The target is a bacterial methylated-DNA--protein-cysteine methyltransferase.

Target sequence: MTKLFTASFKSPLGFMEVTSTKTHIKGLRFNKGPVKNISDEIPQVLSKCLTQLAEYFGGERKSFSIPVKMEGTPFQQKVWQELQRIPHGKTLSYGELAKKIGNPKASRAVGMANNRNKVSVIVPCHRVIGGDGKLVGYASGLSYKEWLLDHEGIDLESLTFENLLPQ

Starting binder sequence: EIPVRVREEPRREDGRRFLEVEIETDDGDELAVRLDGDLMDGELEEVSVEPTESGKFYVVRFVQVDEDGNRSLWADAVPRRRRRQ

In silico complex, binder last:
């Protein structure tokens, strides 16, 4: 059984829980407070991740160099890999993302895979928007998505806040 | 990671108590991190500080032990202040 290591990061949006193996980040999500009962050992990948999160939220880091490993279907893996290619301060529509992964008719499935991302921020699911420029639903996370896009310098006044659940 | 001196300062703001963890680096920079609510109830077991690549921020890491003996690791990013004049 692979041992998991956990740490928290206090972001402007609240605490984030970061989970890793010795070599890869496995999870990053927002949480109410610090995760308890950590091990005495902190892997280098986890320590580096905390540093890069500090740099990102401080406005000085625009890309992450942290190995990530999420379990999922081959289709989900394609979506998450392509998400990581979306530059800081840029967005794609779900349709554009579907096209980039070679399945231009799979916008809905891409949106579903995007919503199952377990490593928020580093795998930038917040950078995917609706085809008309509207922010579309991460079920409970539109304020987080809005904040992250604004933090990255995207003009929110050119976007509309519309929850398109279900598409 | 850099050497630091750490001081815990009870504070009050708007009738609410918090703990301010004041940190002085060996080159004279001063940092403060506010601990509210349940974070006040724990004991600081370890505090470590590392500058970011730009030098505009410090990453401050806390290892904390609560009243039940549970340990947590969490980090905060704190803007670098100029040396005291």
């Amino acid at each position: 059984m692979t041992k998991l290591f956990t740490a928290s990061f206090k972001s402007p949006l609240g605490f984030m829980e970061v989970t890793s193996t010795k070599t890869h980040i496995k999870g990053l999500r927002f949480n109410k407070g610090p995760v308890k009962n950590i091990s005495d050992e902190i892997p280098q990948v986890l320590s580096k991740c905390l540093t890069q999160l500090a740099e990102y939220f401080g406005g000085e880091r625009k890309s992450f160099s942290i190995p990530v490993k999420m379990e999922g279907t081959p289709f989900q893996q394609k979506v998450w890999q392509e998400l990581q290619r979306i530059p800081h301060g840029k967005t794609l529509s779900y349709g554009e993302l579907a096209k980039k992964i070679g399945n231009p008719k799979a916008s809905r499935a891409v949106g579903m895979a995007n919503n199952r991302n377990k490593v928020s921020v580093i795998v930038p699911c917040h950078r995917v928007i609706g085809g008309d420029g509207k922010l579309v639903g991460y079920a409970s996370g539109l304020s987080y998505k809005e904040w992250l896009l604004d933090h990255e310098g995207i003009d929110l006044e050119s976007l509309t806040f519309e929850n398109l659940l279900p598409q | 990671e850099i050497p630091v001196r750490v001081r815990e300062e009870p504070r009050r703001e708007d009738g609410r108590r918090f703990l301010e963890v004041e940190i002085e680096t060996d080159d004279g920079d001063e940092l403060a991190v506010r601990l509210d609510g349940d974070l006040m109830d724990g004991e600081l077991e370890e505090v470590s500080v590392e500058p970011t690549e730009s030098g505009k921020f410090y990453v401050v890491r806390f290892v904390q032990v609560d009243e039940d003996g549970n340990r947590s690791l969490w980090a905060d990013a704190v803007p670098r202040r100029r040396r005291r004049q």

Every structure and outcome here comes from computation, not from measured binding.

Should F57L/D76P be a priority when choosing binders to make? No, predicted binding falls. In the starting design, binder F57 rests against target G58 and binder D76 against target K10, but the mutant cannot be placed reliably. Leucine offers less surface, and proline may disturb the strand holding position 76, so either could be responsible.

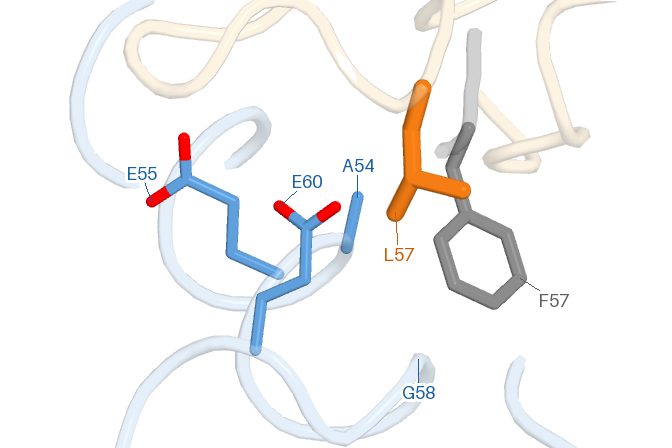
F57L is shown near target A54, E55, G58 and E60, with the old side chain gray, the new one orange and target residues blue. Only one of the repeated predictions is pictured each time, with dashes for its possible hydrogen bonds; the text goes by what most predictions agree on, which may be fewer bonds.

True or false: R71Y and the running best, still the starting design, bind about equally? False, the mutant is predicted to bind far worse. Binder R71 makes backbone hydrogen bonds with target N37 and I38 and a salt bridge with target D40. With tyrosine, no dependable pose emerges. The charge is gone, but whether that causes the drop is unclear.

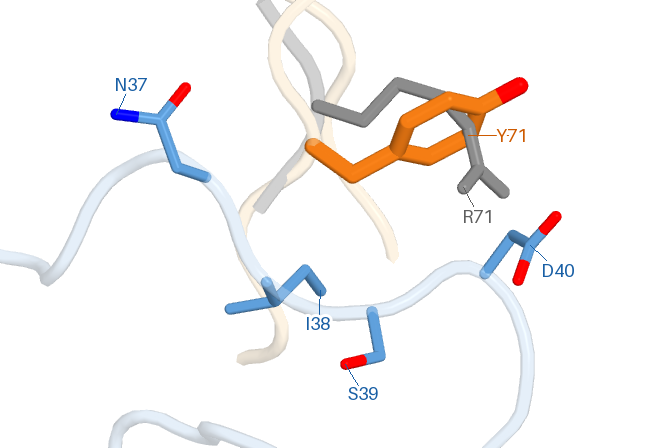
R71Y is shown with target N37, I38, S39 and D40.

Is R61F favourable or unfavourable for binding? Favourable in the prediction, and it becomes the running best. Binder R61 hydrogen bonds to S47 and T51 on a target helix, whereas phenylalanine lies against L50 of that helix. Covering this leucine with a nonpolar ring appears to be worth more than the polar contacts. Binder D76 also gains a salt bridge with target K10, while binder S54 leaves target E60.

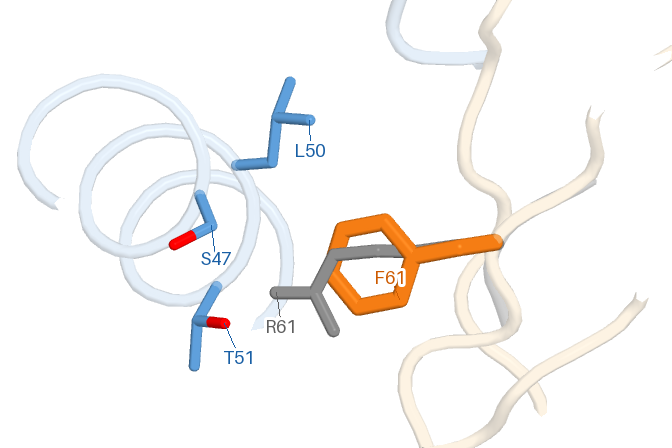
R61F is shown with target S47, L50 and T51.

Does S72Q deserve priority? No, it is expected to weaken binding. Binder S72 fits against target K36, while the longer glutamine only grazes the target loop at P34, V35, K36 and I38. A small side chain may sit more easily beside this loop.

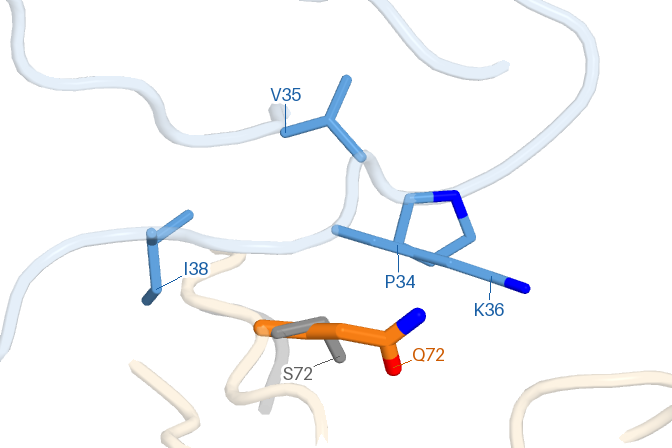
S72Q is shown with target P34, V35, K36 and I38.

Would F61P/R81S bind about as well as the running best? No, its predicted binding is far worse, with no reliable pose. Binder R81 has no lasting target contact, but F61 covers target L50. Proline removes that ring and a backbone hydrogen-bond donor from a strand, making it the likelier cause, although the pair is not separated.

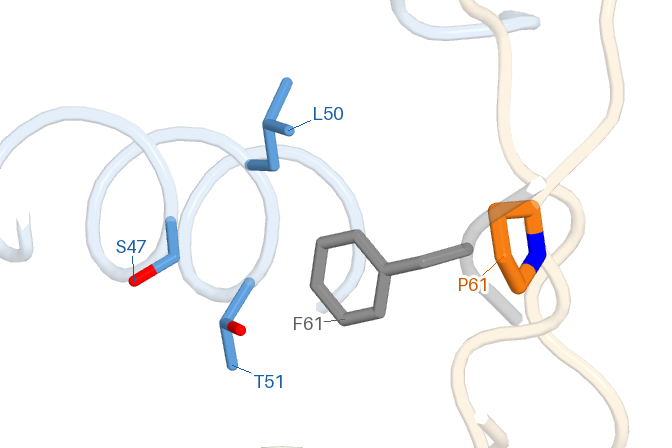
F61P, laid onto the earlier design's pose, is shown with target S47, L50 and T51.

Does E50D/F57Y help or hurt binding? It hurts greatly in the model, which finds no convincing arrangement. Binder E50 only brushes target T51, while binder F57 lies against target G58 and E60. One mutation shortens an acid and the other adds a hydroxyl to a ring, and this mutant alone cannot say which matters.

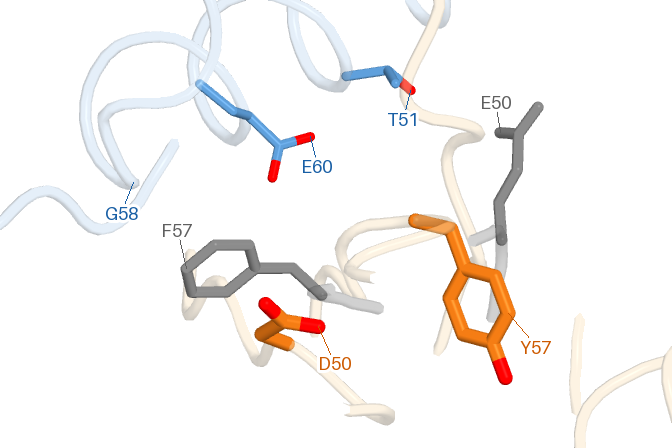
F57Y and E50D, laid onto the earlier design's pose, are shown with target T51, G58 and E60.

Should L39I/E50K move up the list of binders to make? No, computed binding falls. Binder I39 meets target F15 and P34 as leucine does, and binder K50 is as marginal at target T51 as glutamate. The losses lie elsewhere: binder N70 lets go of target N37, and binder R71 loses its backbone bond to target I38. A loosened hold on that loop may explain the drop, but it cannot be traced to either mutation.

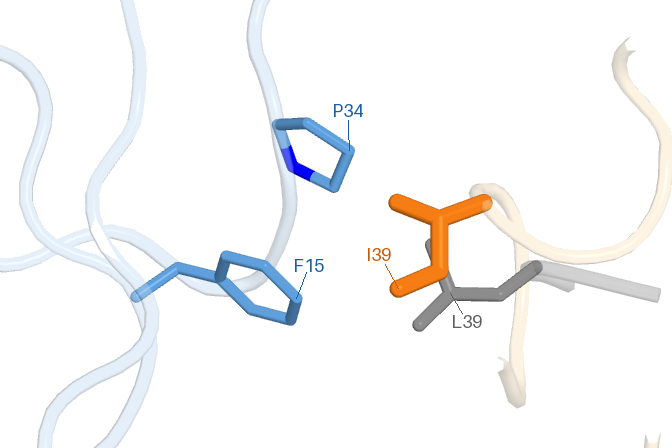
L39I is shown with target F15 and P34.

True or false: E50D alone binds about as well as the running best? False, it is predicted to be far worse and has no trustworthy pose. The faint contact between binder E50 and target T51 does not explain so large an effect. Since this mutation suffices for a large drop, the earlier double mutant says little about F57Y.

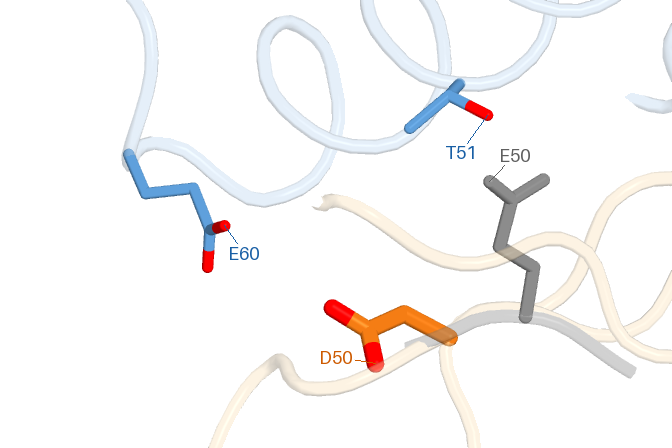
E50D, laid onto the earlier design's pose, is shown with target T51 and E60.

Is V63R/D76V favourable or unfavourable? Favourable for predicted binding, so both mutations join R61F in the running best. Binder V63 has no steady contact, but arginine reaches the backbone of target D40 with a hydrogen bond. Binder V76 gives up the salt bridge to target K10 yet still lies against it, and binder V59 gains contact with target A54. Valine suits strands and can nestle against a lysine's nonpolar stem, which may help, but neither mutation is tested alone.

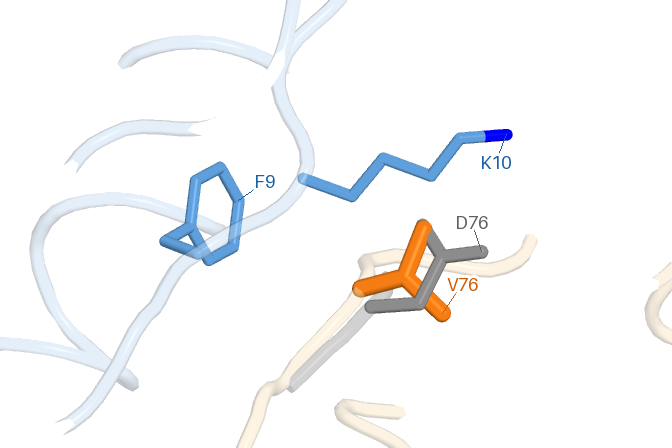
D76V is shown with target F9 and K10.

Is W74F worth prioritizing? No, predicted binding falls sharply. Binder W74 spreads across target S8, K10, F15 and P34, whereas phenylalanine keeps only S8. The smaller ring apparently cannot span this patch, so being aromatic is not enough.

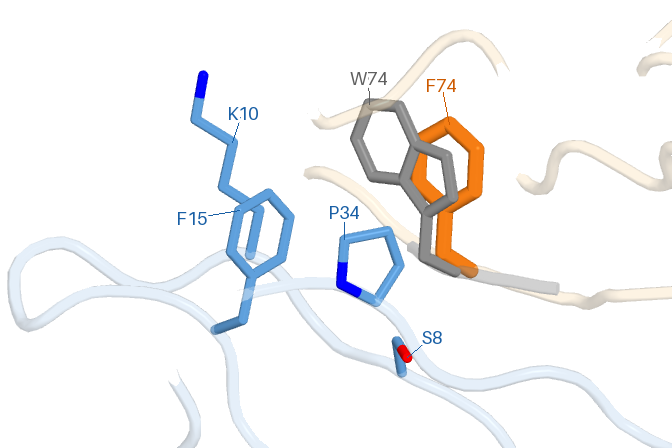
W74F is shown with target S8, K10, F15 and P34.

Do D38E/K56R and the running best bind about equally? Yes, by prediction, and the running best stays. Binder position 38 goes from no steady contact to skimming target G33 and P34, and binder position 56 grazes target E60 with either side chain. Both swaps conserve charge at the fringe of the interface, which fits the lack of effect.

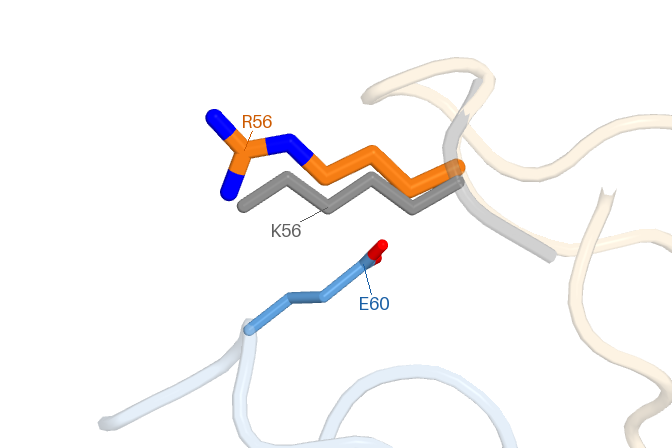
K56R is shown with target E60.

Does V59I/L73S strengthen or weaken binding? It weakens it in the model. Binder L73 sits against target A7 and I42 and forms a backbone bond with target S8, while serine keeps only faint contacts with target S8, V35 and I38. Binder I59 retains target T51 but loses A54. Binder R63 gains a salt bridge to target D40, which seemingly cannot offset the poorer packing at these positions.

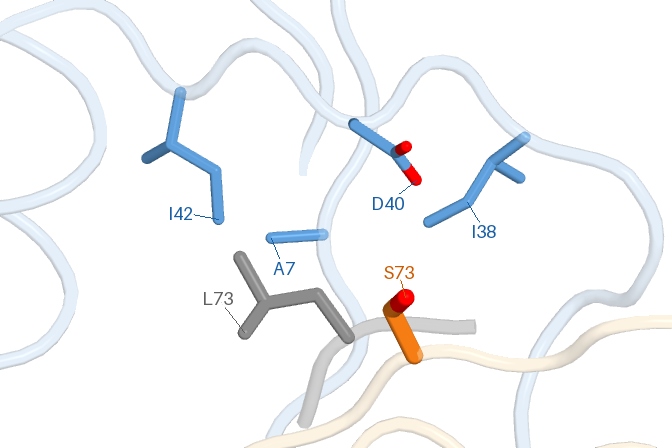
L73S is shown with target A7, I38, D40 and I42.

Should A32V be given priority? There is no particular reason, as predicted binding is essentially unchanged, and it is not carried forward. Neither alanine nor valine at this binder strand position holds any steady contact with the target.

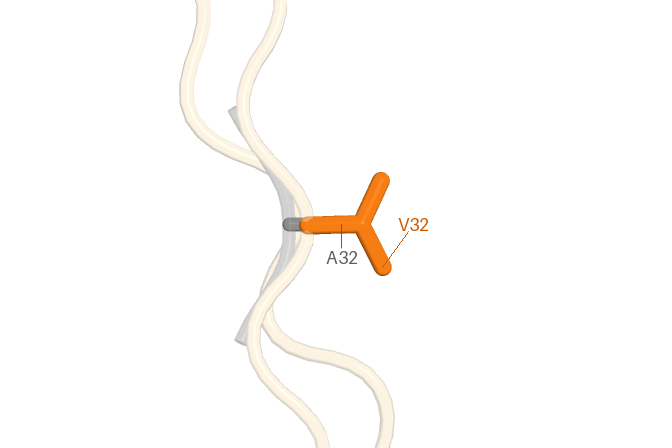
A32V is shown, with no target residue close enough to draw.

True or false: L73G/A75Y roughly matches the running best? False, it is expected to bind far worse. Binder Y75 keeps alanine's backbone bonds to target S8 and K10 and its contact with L50, and adds target A7, F9 and I42. Binder G73, however, loses leucine's packing and backbone bond, and binder contacts around target E60 rearrange. Glycine may loosen the strand, or tyrosine may crowd it. Either way, touching more residues at one position does not ensure a better design.

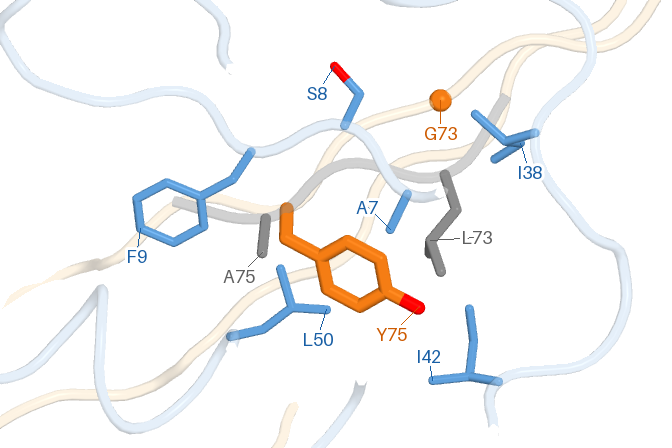
A75Y and L73G are shown with target A7, S8, F9, I38, I42 and L50.

Is F61H/R63M favourable or unfavourable? Strongly unfavourable, according to the prediction. Binder H61 scarcely reaches target L50, which phenylalanine covers, and binder M63 cannot make arginine's hydrogen bond to the target D40 backbone. A smaller, more polar ring plausibly suits leucine less well, though both losses may contribute.

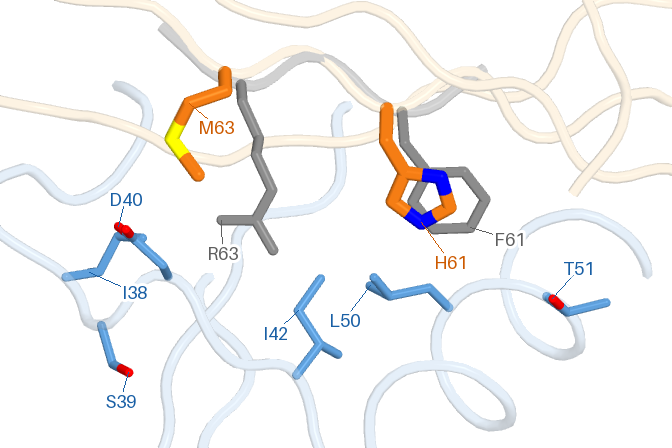
R63M and F61H are shown with target I38, D40, I42, L50 and T51.

Should R71A/A75E be among the first binders made? No, computed binding falls steeply and the pose becomes uncertain. In the running best, binder R71 pairs its backbone with target N37 and I38, and binder A75 with target S8 and K10. Glutamate could put a charge beside the nonpolar target L50, but position 71 has already proved sensitive, so the cause remains open.

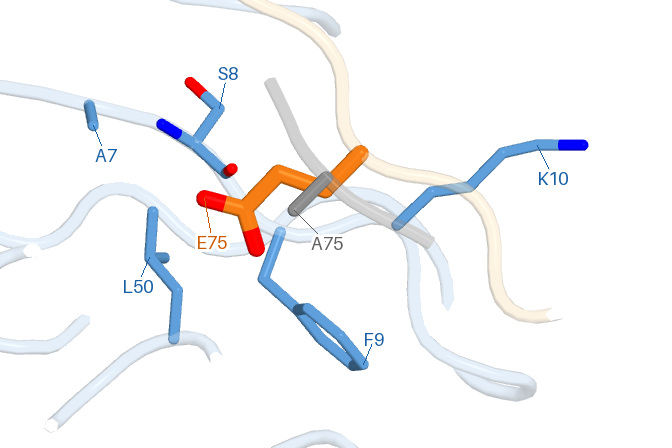
A75E, laid onto the earlier design's pose, is shown with target A7, S8, F9, K10 and L50.

Would D38E/E53Q bind about as well as the running best? No, it is predicted to bind better, and both mutations are kept. Binder E53 sits close to the like-charged target E55. Neutral glutamine removes that repulsion, and its backbone hydrogen bonds to target E55 and E60. Binder S54 gains a backbone bond to E60 too, while binder R63 loses its bond to target D40. Binder E38 has no steady contact, which points to E53Q as the likelier contributor without isolating it.

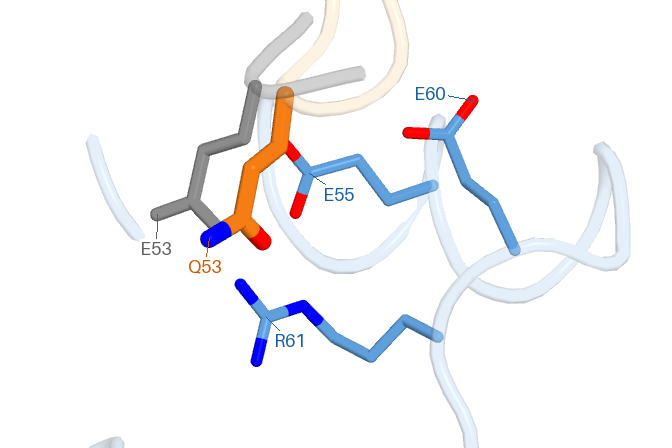
E53Q is shown with target E55, E60 and R61.

The best design overall carries D38E/E53Q/R61F/V63R/D76V. It has a confidently modelled interface and is predicted to bind far better than the start.

Final binder sequence: EIPVRVREEPRREDGRRFLEVEIETDDGDELAVRLDGELMDGELEEVSVEPTQSGKFYVVFFRQVDEDGNRSLWAVAVPRRRRRQ

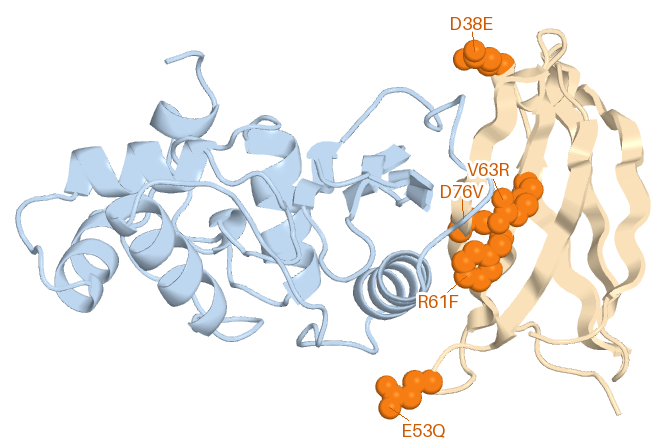
The whole final complex is shown with the target pale blue, the binder pale orange and the side chains that differ from the start as orange spheres.

The predictions favor a binder strand, positions 71 to 75, that pairs its backbone with target S8, K10, N37 and I38. Along it, they favor arginine at 71, a small serine at 72, leucine at 73 against target A7 and I42, and tryptophan at 74 reaching target F15 and P34. Alanine at 75 and valine at 76 complete this stretch, though the evidence for each comes from paired mutations.

Against the target helix, they favor nonpolar side chains, above all binder F61 on target L50, with binder V59 and F57 alongside. Near the acidic target E55 and E60, they favor a neutral, hydrogen-bonding loop at binder positions 52 to 54. Binder E50 is best kept, even though its contacts do not fully explain its importance.

The changes to avoid, on these predictions, are shrinking binder positions 50, 73 or 74, lengthening 72, replacing R71, and putting proline or glycine into the contacting strands. Conservative swaps away from the main contacts, as at binder positions 32, 38 and 56, are expected to matter little.